Researcher: The target is a translation elongation factor EFTu-like domain-containing protein from Mycobacteriaceae: MFSMPIDDVFYIKGRGVVATGTIAEGSLRVGDQVWIGDRATVVDGIESFRKRRDEASVGDTIGVLFRSLTKAEVDPGAVLTGERGEDRGATFRL

The starting antibody Fv is: VH: EVQLVQSGAEVKKPGESLKISCKGSGYQFDYSSLGWVRQMPGKGLEWMGMIQPYASETRYSPSFQGQVTISADKSITTAYLQWSSLKASDTAMYYCARKIAGSGGKASMPWGQGTLVTVSS VL: DIVMTQTPLSSPVTLGQPASISCRSSQSLVGMGGETHLSWLQQRPGQPPRLLIYKASDRASGVPDRFSGSGAGTDFTLKISRVEAEDVGVYYCMQYLGGLYTFGGGTKVEIK

Predicted structure:
Amino acid sequence: MFSMPIDDVFYIKGRGVVATGTIAEGSLRVGDQVWIGDRATVVDGIESFRKRRDEASVGDTIGVLFRSLTKAEVDPGAVLTGERGEDRGATFRL
Amino acid sequence: EVQLVQSGAEVKKPGESLKISCKGSGYQFDYSSLGWVRQMPGKGLEWMGMIQPYASETRYSPSFQGQVTISADKSITTAYLQWSSLKASDTAMYYCARKIAGSGGKASMPWGQGTLVTVSS
Amino acid sequence: DIVMTQTPLSSPVTLGQPASISCRSSQSLVGMGGETHLSWLQQRPGQPPRLLIYKASDRASGVPDRFSGSGAGTDFTLKISRVEAEDVGVYYCMQYLGGLYTFGGGTKVEIK
Repeated sequence: MFSMPIDDVFYIKGRGVVATGTIAEGSLRVGDQVWIGDRATVVDGIESFRKRRDEASVGDTIGVLFRSLTKAEVDPGAVLTGERGEDRGATFRL
Repeated sequence: EVQLVQSGAEVKKPGESLKISCKGSGYQFDYSSLGWVRQMPGKGLEWMGMIQPYASETRYSPSFQGQVTISADKSITTAYLQWSSLKASDTAMYYCARKIAGSGGKASMPWGQGTLVTVSS
Repeated sequence: DIVMTQTPLSSPVTLGQPASISCRSSQSLVGMGGETHLSWLQQRPGQPPRLLIYKASDRASGVPDRFSGSGAGTDFTLKISRVEAEDVGVYYCMQYLGGLYTFGGGTKVEIK
């Protein structure tokens, strides 16, 4: 299942919010539905080294573009996931 | 390998300007914020401010707001710390450091080697 | 503005004996994801600082397991189980919860 902890968050005027991190589990494609906690959103873009990509996998350091979020809706230290964060939170008991 | 390489030591007089640099390599410079840290002789660490190079977004700690300018040139992966008019109290070691990142695996926080700035008559 | 208070100021230790350093924050360092945004840095004489511990208890790469961090909320501890000569230096706690970081005042560890 996809997971990427968010290391930095910034806004690019005319494009949207970018969250950067290194993929910890799974893979990501442009157009995927992802979760930040209980908030669902859609991946509007992926880049690495400032070059656009259609997909990324575990170990890749990427920027993920969100056109539909504000900077306030993404917390540095949050985790971008392929499933709702409440389900992810339930596994923290380990 | 991530490296932050700073410009060399400086000896200046009060009232002079100065711009020191920090060149990053081995990581995606635009994707991580980078900060400057002051260490006065025999004292602890003070976080001065931070820049996000992709957005050109800077933030300053309150005691440094208006005292220095932090900037970056993405095309050469270099951040800068700049004074318009140095004071003797600016005598210190200055470090650059990348924001903690990679917390999905083992996190890291690279530091530059430091730039000693001495301001005296 | 998160204030970090660190004790003791100096910790002289016999070689091979443990050391313990305390850090207190003026507010909780627990972020929205439930993780604690507290780190420990080591600065050896004449060197830049380096990251030892993040998330209060996770060791950075290359950090020996004699270094351990603990605590949650506002009270944190760094322990060195058996101090070696290379551990001499100044240790800082650092919060990274906010958009800007703040440091504790530092604890000098030295061999007596």

Modeller: All structures and binding effects here are computed predictions, not experimental measurements.

Researcher: Numbering each chain sequentially, will the target be bound less tightly after heavy-chain p.Tyr54Lys, in CDR-H2?

Modeller: Yes, far less tightly, by prediction. The tyrosine lies against target Phe10, Ile12, Glu47 and Arg50 and hydrogen-bonds to Glu47. Lysine keeps the hydrophobic contacts and forms a salt bridge with Glu47, but sits near target Arg15. Repulsion and the missing ring probably outweigh that bridge.

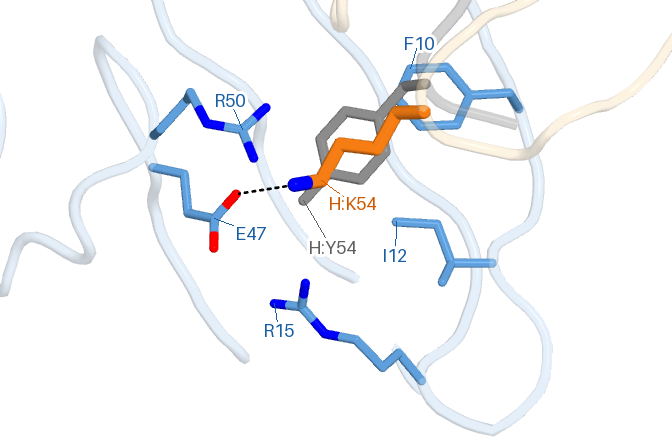
Heavy-chain p.Tyr54Lys, old side chain gray and new orange, with target Phe10, Ile12, Arg15, Glu47 and Arg50 in blue. Each close-up shows one of several predicted models, with close polar atoms joined by dashes; a bond that most other predictions lack is treated as absent in the text.

Researcher: Summarise the binding consequence of heavy-chain p.Tyr54Asp.

Modeller: Greatly reduced predicted binding. This candidate cannot be placed reliably, so its contacts are unknown. With either charge faring badly, the aromatic ring seems to matter. The starting design remains the template.

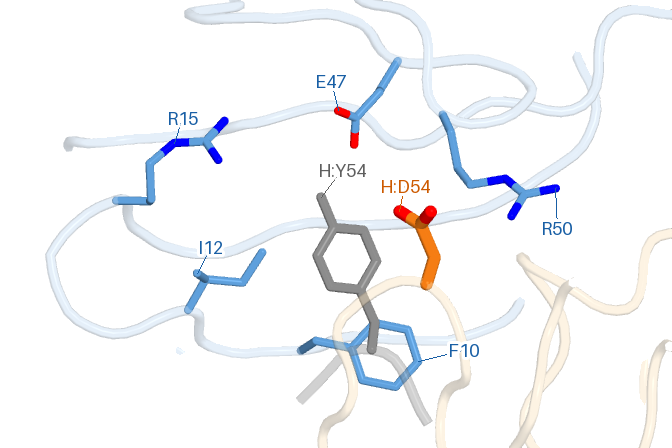
Heavy-chain p.Tyr54Asp with target Phe10, Ile12, Arg15, Glu47 and Arg50.

Researcher: Is the interaction likely to be reinforced by light-chain p.Gly33Gln, in CDR-L1?

Modeller: Yes, reinforcement is predicted. Glycine has no stable contact, whereas glutamine rests against target Ile36, Asp75 and Ala78 and hydrogen-bonds to the backbone of Glu73 and Asp75. Its amide appears well suited to that accessible backbone. This candidate becomes the template.

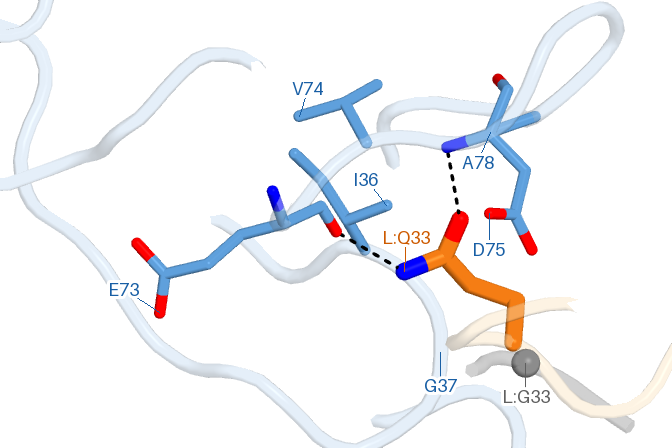
Light-chain p.Gly33Gln with target Ile36, Glu73, Asp75 and Ala78, the old binder overlaid on the new pose.

Researcher: Would the antibody bind better or worse after heavy-chain p.Ser33His and p.Ala55Trp?

Modeller: Much worse, the prediction says. In CDR-H1, histidine retains serine's hydrogen bonds to target Asp8. In CDR-H2, tryptophan trades alanine's contact with target Phe10 for Ile12 and Lys13. Heavy-chain Gln52 loses its bond to Asp8, and heavy-chain Glu57 its salt bridge to target Lys71. Added bulk may disturb these neighbours, but neither substitution can be blamed alone.

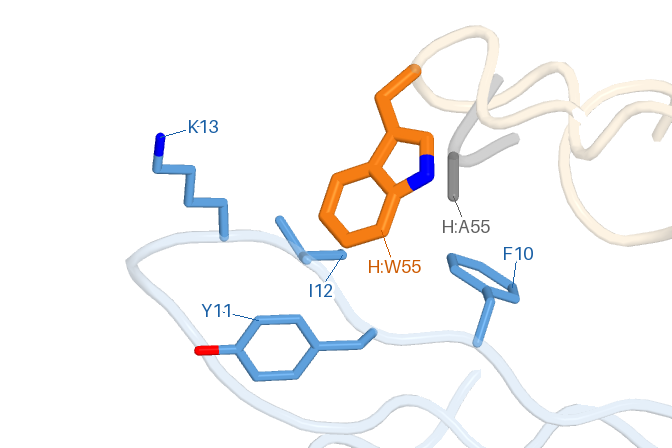
Heavy-chain p.Ala55Trp with target Phe10, Tyr11, Ile12 and Lys13.

Researcher: Will the target be bound less tightly after light-chain p.His37Tyr, in CDR-L1?

Modeller: No, about equally tightly, as modelled. Both rings touch target Asp75 and hydrogen-bond to the Pro76 backbone, while some packing moves from Pro76 to Gly77. Either polar ring seems adequate, and the template keeps histidine.

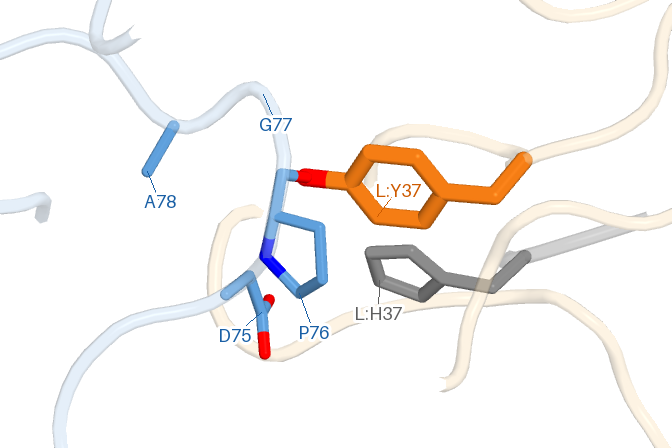
Light-chain p.His37Tyr with target Asp75, Pro76, Gly77 and Ala78.

Researcher: Summarise the binding consequence of heavy-chain p.Ser33Tyr with p.Gly104Arg.

Modeller: Sharply reduced binding is expected. In the template, the serine bonds to target Asp8, and the CDR-H3 glycine grazes target Pro5. Larger residues might crowd these sites, but no dependable arrangement emerges to show the cause.

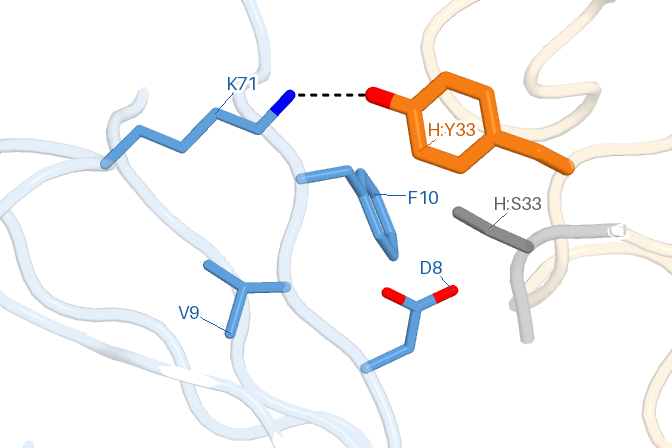
Heavy-chain p.Ser33Tyr with target Asp8, Val9, Phe10 and Lys71.

Researcher: Is the interaction likely to be reinforced by light-chain p.Leu97Ile, in CDR-L3?

Modeller: No, it is predicted to stay much as it is. Leucine only brushes target Pro76, and isoleucine makes no lasting contact, suggesting a peripheral position. Leucine stays.

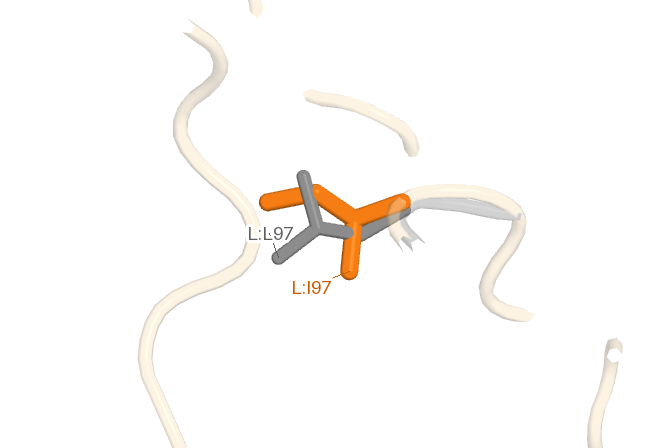
Light-chain p.Leu97Ile, the old binder overlaid on the new pose, with no target residue near enough to draw.

Researcher: Would binding be better or worse after heavy-chain p.Gln52Phe and p.Glu57Asp, both in CDR-H2?

Modeller: Far worse, by prediction. The glutamine hydrogen-bonds to target Asp8 and leans on Phe10, while the glutamate pairs with target Lys71. A phenylalanine side chain cannot supply that hydrogen bond, but the candidate's placement is uncertain and the two effects are not separated here.

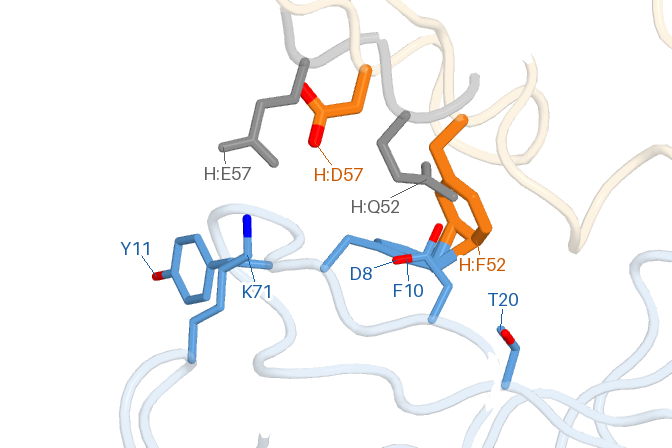
Heavy-chain p.Gln52Phe and p.Glu57Asp with target Asp8, Phe10 and Lys71.

Researcher: Will the target be bound less tightly after heavy-chain p.Gln52Ser with light-chain p.Gln33Leu?

Modeller: Yes, much weaker binding is predicted. Without a trustworthy structure, the reasons are conjecture: serine may be too short to span target Asp8 and Phe10, and leucine lacks an amide side chain for the target backbone at Glu73 and Asp75. Both glutamines stay.

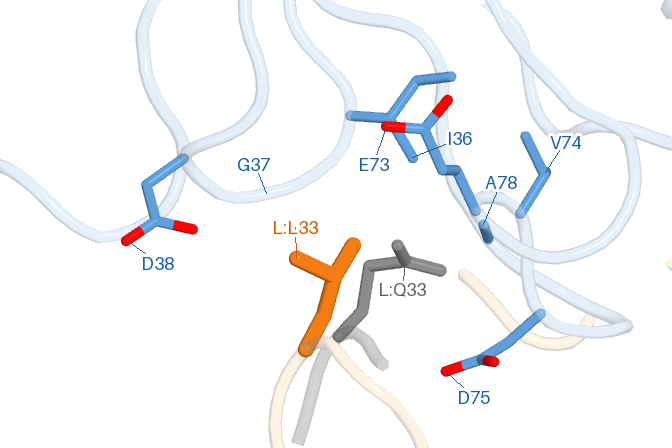
Light-chain p.Gln33Leu with target Ile36, Glu73, Asp75 and Ala78, the candidate overlaid on the template's pose.

Researcher: Summarise the binding consequence of light-chain p.Met32Lys, in CDR-L1.

Modeller: Essentially unaltered predicted binding. Methionine's contact with target Glu73 gives way to a hydrogen bond to the target's Ala72 backbone. Both residues bond to target Asp75 through their own backbone, which may explain the tolerance. Methionine is retained.

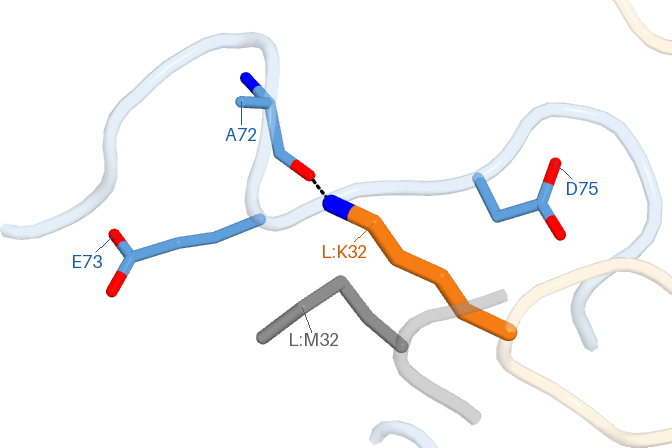
Light-chain p.Met32Lys with target Ala72, Glu73 and Asp75.

Researcher: Is the interaction likely to be reinforced by light-chain p.Ala56Val and p.Asp58Arg, in CDR-L2?

Modeller: Yes, likely reinforced, as computed. Neither original residue steadily touches the target, nor does valine. Arginine lies against target Arg93, near the C-terminus, and hydrogen-bonds to its backbone. That longer reach may help, although neither substitution is assessed alone. Both join the template.

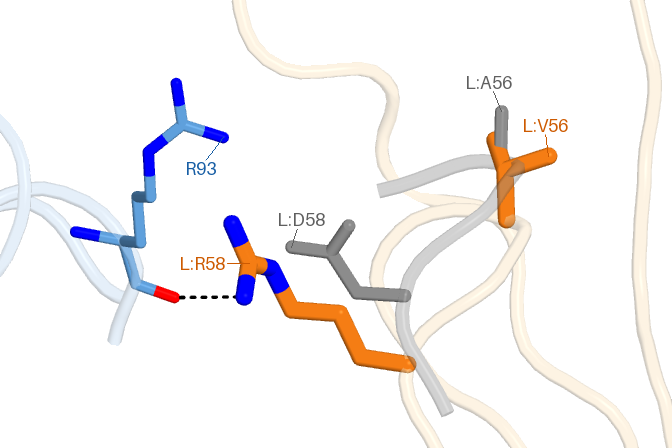
Light-chain p.Ala56Val and p.Asp58Arg with target Arg93.

Researcher: Would the antibody bind better or worse after heavy-chain p.Tyr31Ala and p.Ser33Arg, in CDR-H1?

Modeller: Much worse, as modelled. The tyrosine nestles among target Thr20, Glu47 and Thr61 to Gly63, hydrogen-bonding to Glu47; alanine touches only Phe49. Arginine replaces serine's hydrogen bonds to target Asp8 with a salt bridge, but approaches the target's positive Lys71. The antibody also shifts. Lost packing and repulsion could both contribute.

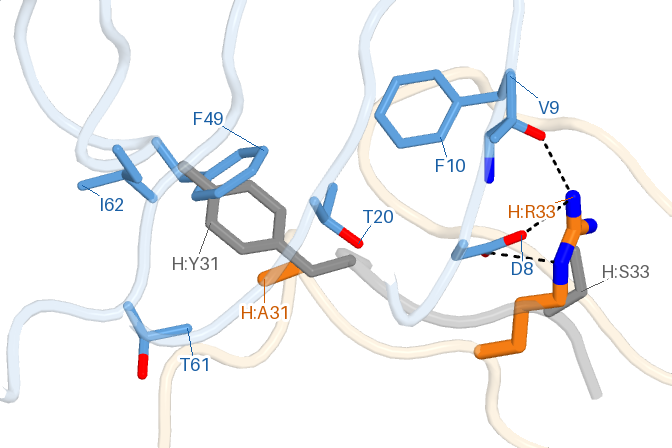
Heavy-chain p.Tyr31Ala and p.Ser33Arg with target Asp8, Thr20, Phe49, Thr61 and Ile62.

Researcher: Will the target be bound less tightly after heavy-chain p.Gly102Trp, in CDR-H3?

Modeller: No, more tightly, by prediction. Glycine scarcely reaches target Pro5 and Asp7. Tryptophan covers target Ile6, Asp7, Pro76 and Gly77, and its backbone hydrogen-bonds to Asp7. Burying this surface plausibly outweighs losing the salt bridge between heavy-chain Lys99 and target Asp8. The substitution is carried forward.

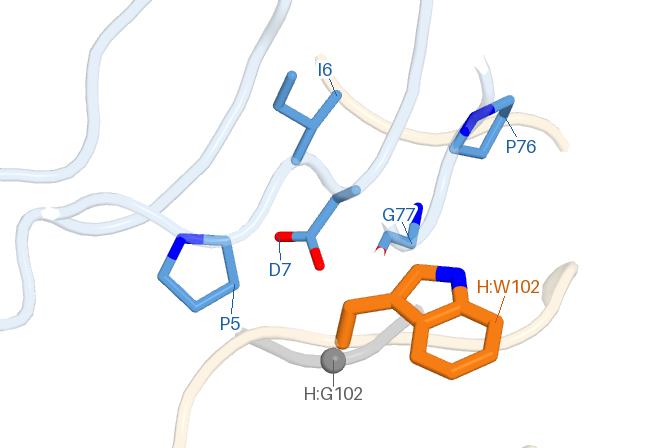
Heavy-chain p.Gly102Trp with target Pro5, Ile6, Asp7, Pro76 and Gly77.

Researcher: Summarise the binding consequence of heavy-chain p.Glu57Asp alone.

Modeller: Roughly unaltered binding is expected. The shorter acid still pairs with target Lys71, and the template keeps glutamate. This points to heavy-chain p.Gln52Phe as the problem in the earlier pairing, although the template has since changed.

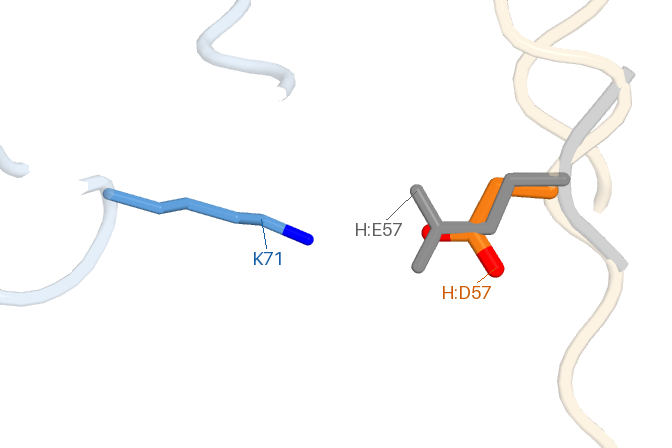
Heavy-chain p.Glu57Asp with target Lys71.

Researcher: Is the interaction likely to be reinforced by heavy-chain p.Tyr31Asp and p.Tyr54Ile?

Modeller: No, it is predicted to be severely undermined. Aspartate keeps only the contacts with target Thr20. Isoleucine still meets target Phe10 and Ile12, but loses Arg15, Glu47 and Arg50. Neither replacement hydrogen-bonds to Glu47 as the tyrosines do, so lost polar contacts and packing probably both count.

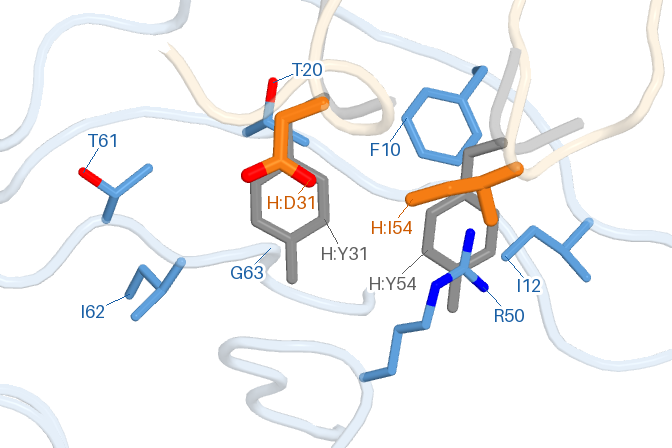
Heavy-chain p.Tyr31Asp and p.Tyr54Ile with target Phe10, Ile12, Thr20, Arg50 and Ile62.

Researcher: Which candidate is best overall?

Modeller: The one combining light-chain p.Gly33Gln, p.Ala56Val and p.Asp58Arg with heavy-chain p.Gly102Trp. Its interface is modelled with confidence, and it is predicted to bind far better than the start: VH: EVQLVQSGAEVKKPGESLKISCKGSGYQFDYSSLGWVRQMPGKGLEWMGMIQPYASETRYSPSFQGQVTISADKSITTAYLQWSSLKASDTAMYYCARKIAWSGGKASMPWGQGTLVTVSS VL: DIVMTQTPLSSPVTLGQPASISCRSSQSLVGMQGETHLSWLQQRPGQPPRLLIYKVSRRASGVPDRFSGSGAGTDFTLKISRVEAEDVGVYYCMQYLGGLYTFGGGTKVEIK

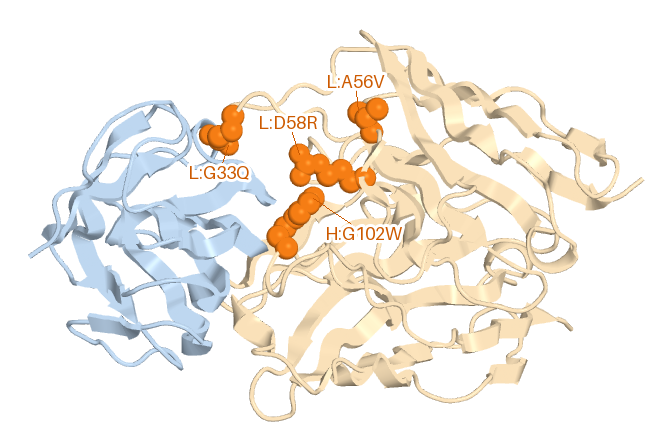
The whole complex, target pale blue and antibody pale orange, with side chains differing from the start as orange spheres.

Researcher: What does this target want from a binder?

Modeller: On the heavy-chain side, the predictions favour Tyr31 and Tyr54, whose rings provide broad packing while both residues hydrogen-bond to target Glu47. They also favour small, polar Ser33 and the amide of Gln52 beside target Asp8, and a large aromatic, Trp102, across target Ile6 and Pro76. Either acid serves at heavy-chain position 57, opposite target Lys71.

On the light-chain side, they favour Gln33 against the target backbone at Glu73 and Asp75. Light-chain Val56 and Arg58 are favoured together, though the contact with target Arg93 is absent from the final interface, leaving the reason uncertain. Light-chain positions 32, 37 and 97 tolerate the substitutions considered, without gain.

The predictions argue against lysine or aspartate at heavy-chain position 54. From paired substitutions only, they also discourage removing the ring of heavy-chain Tyr31, enlarging heavy-chain Ser33 or replacing heavy-chain Gln52.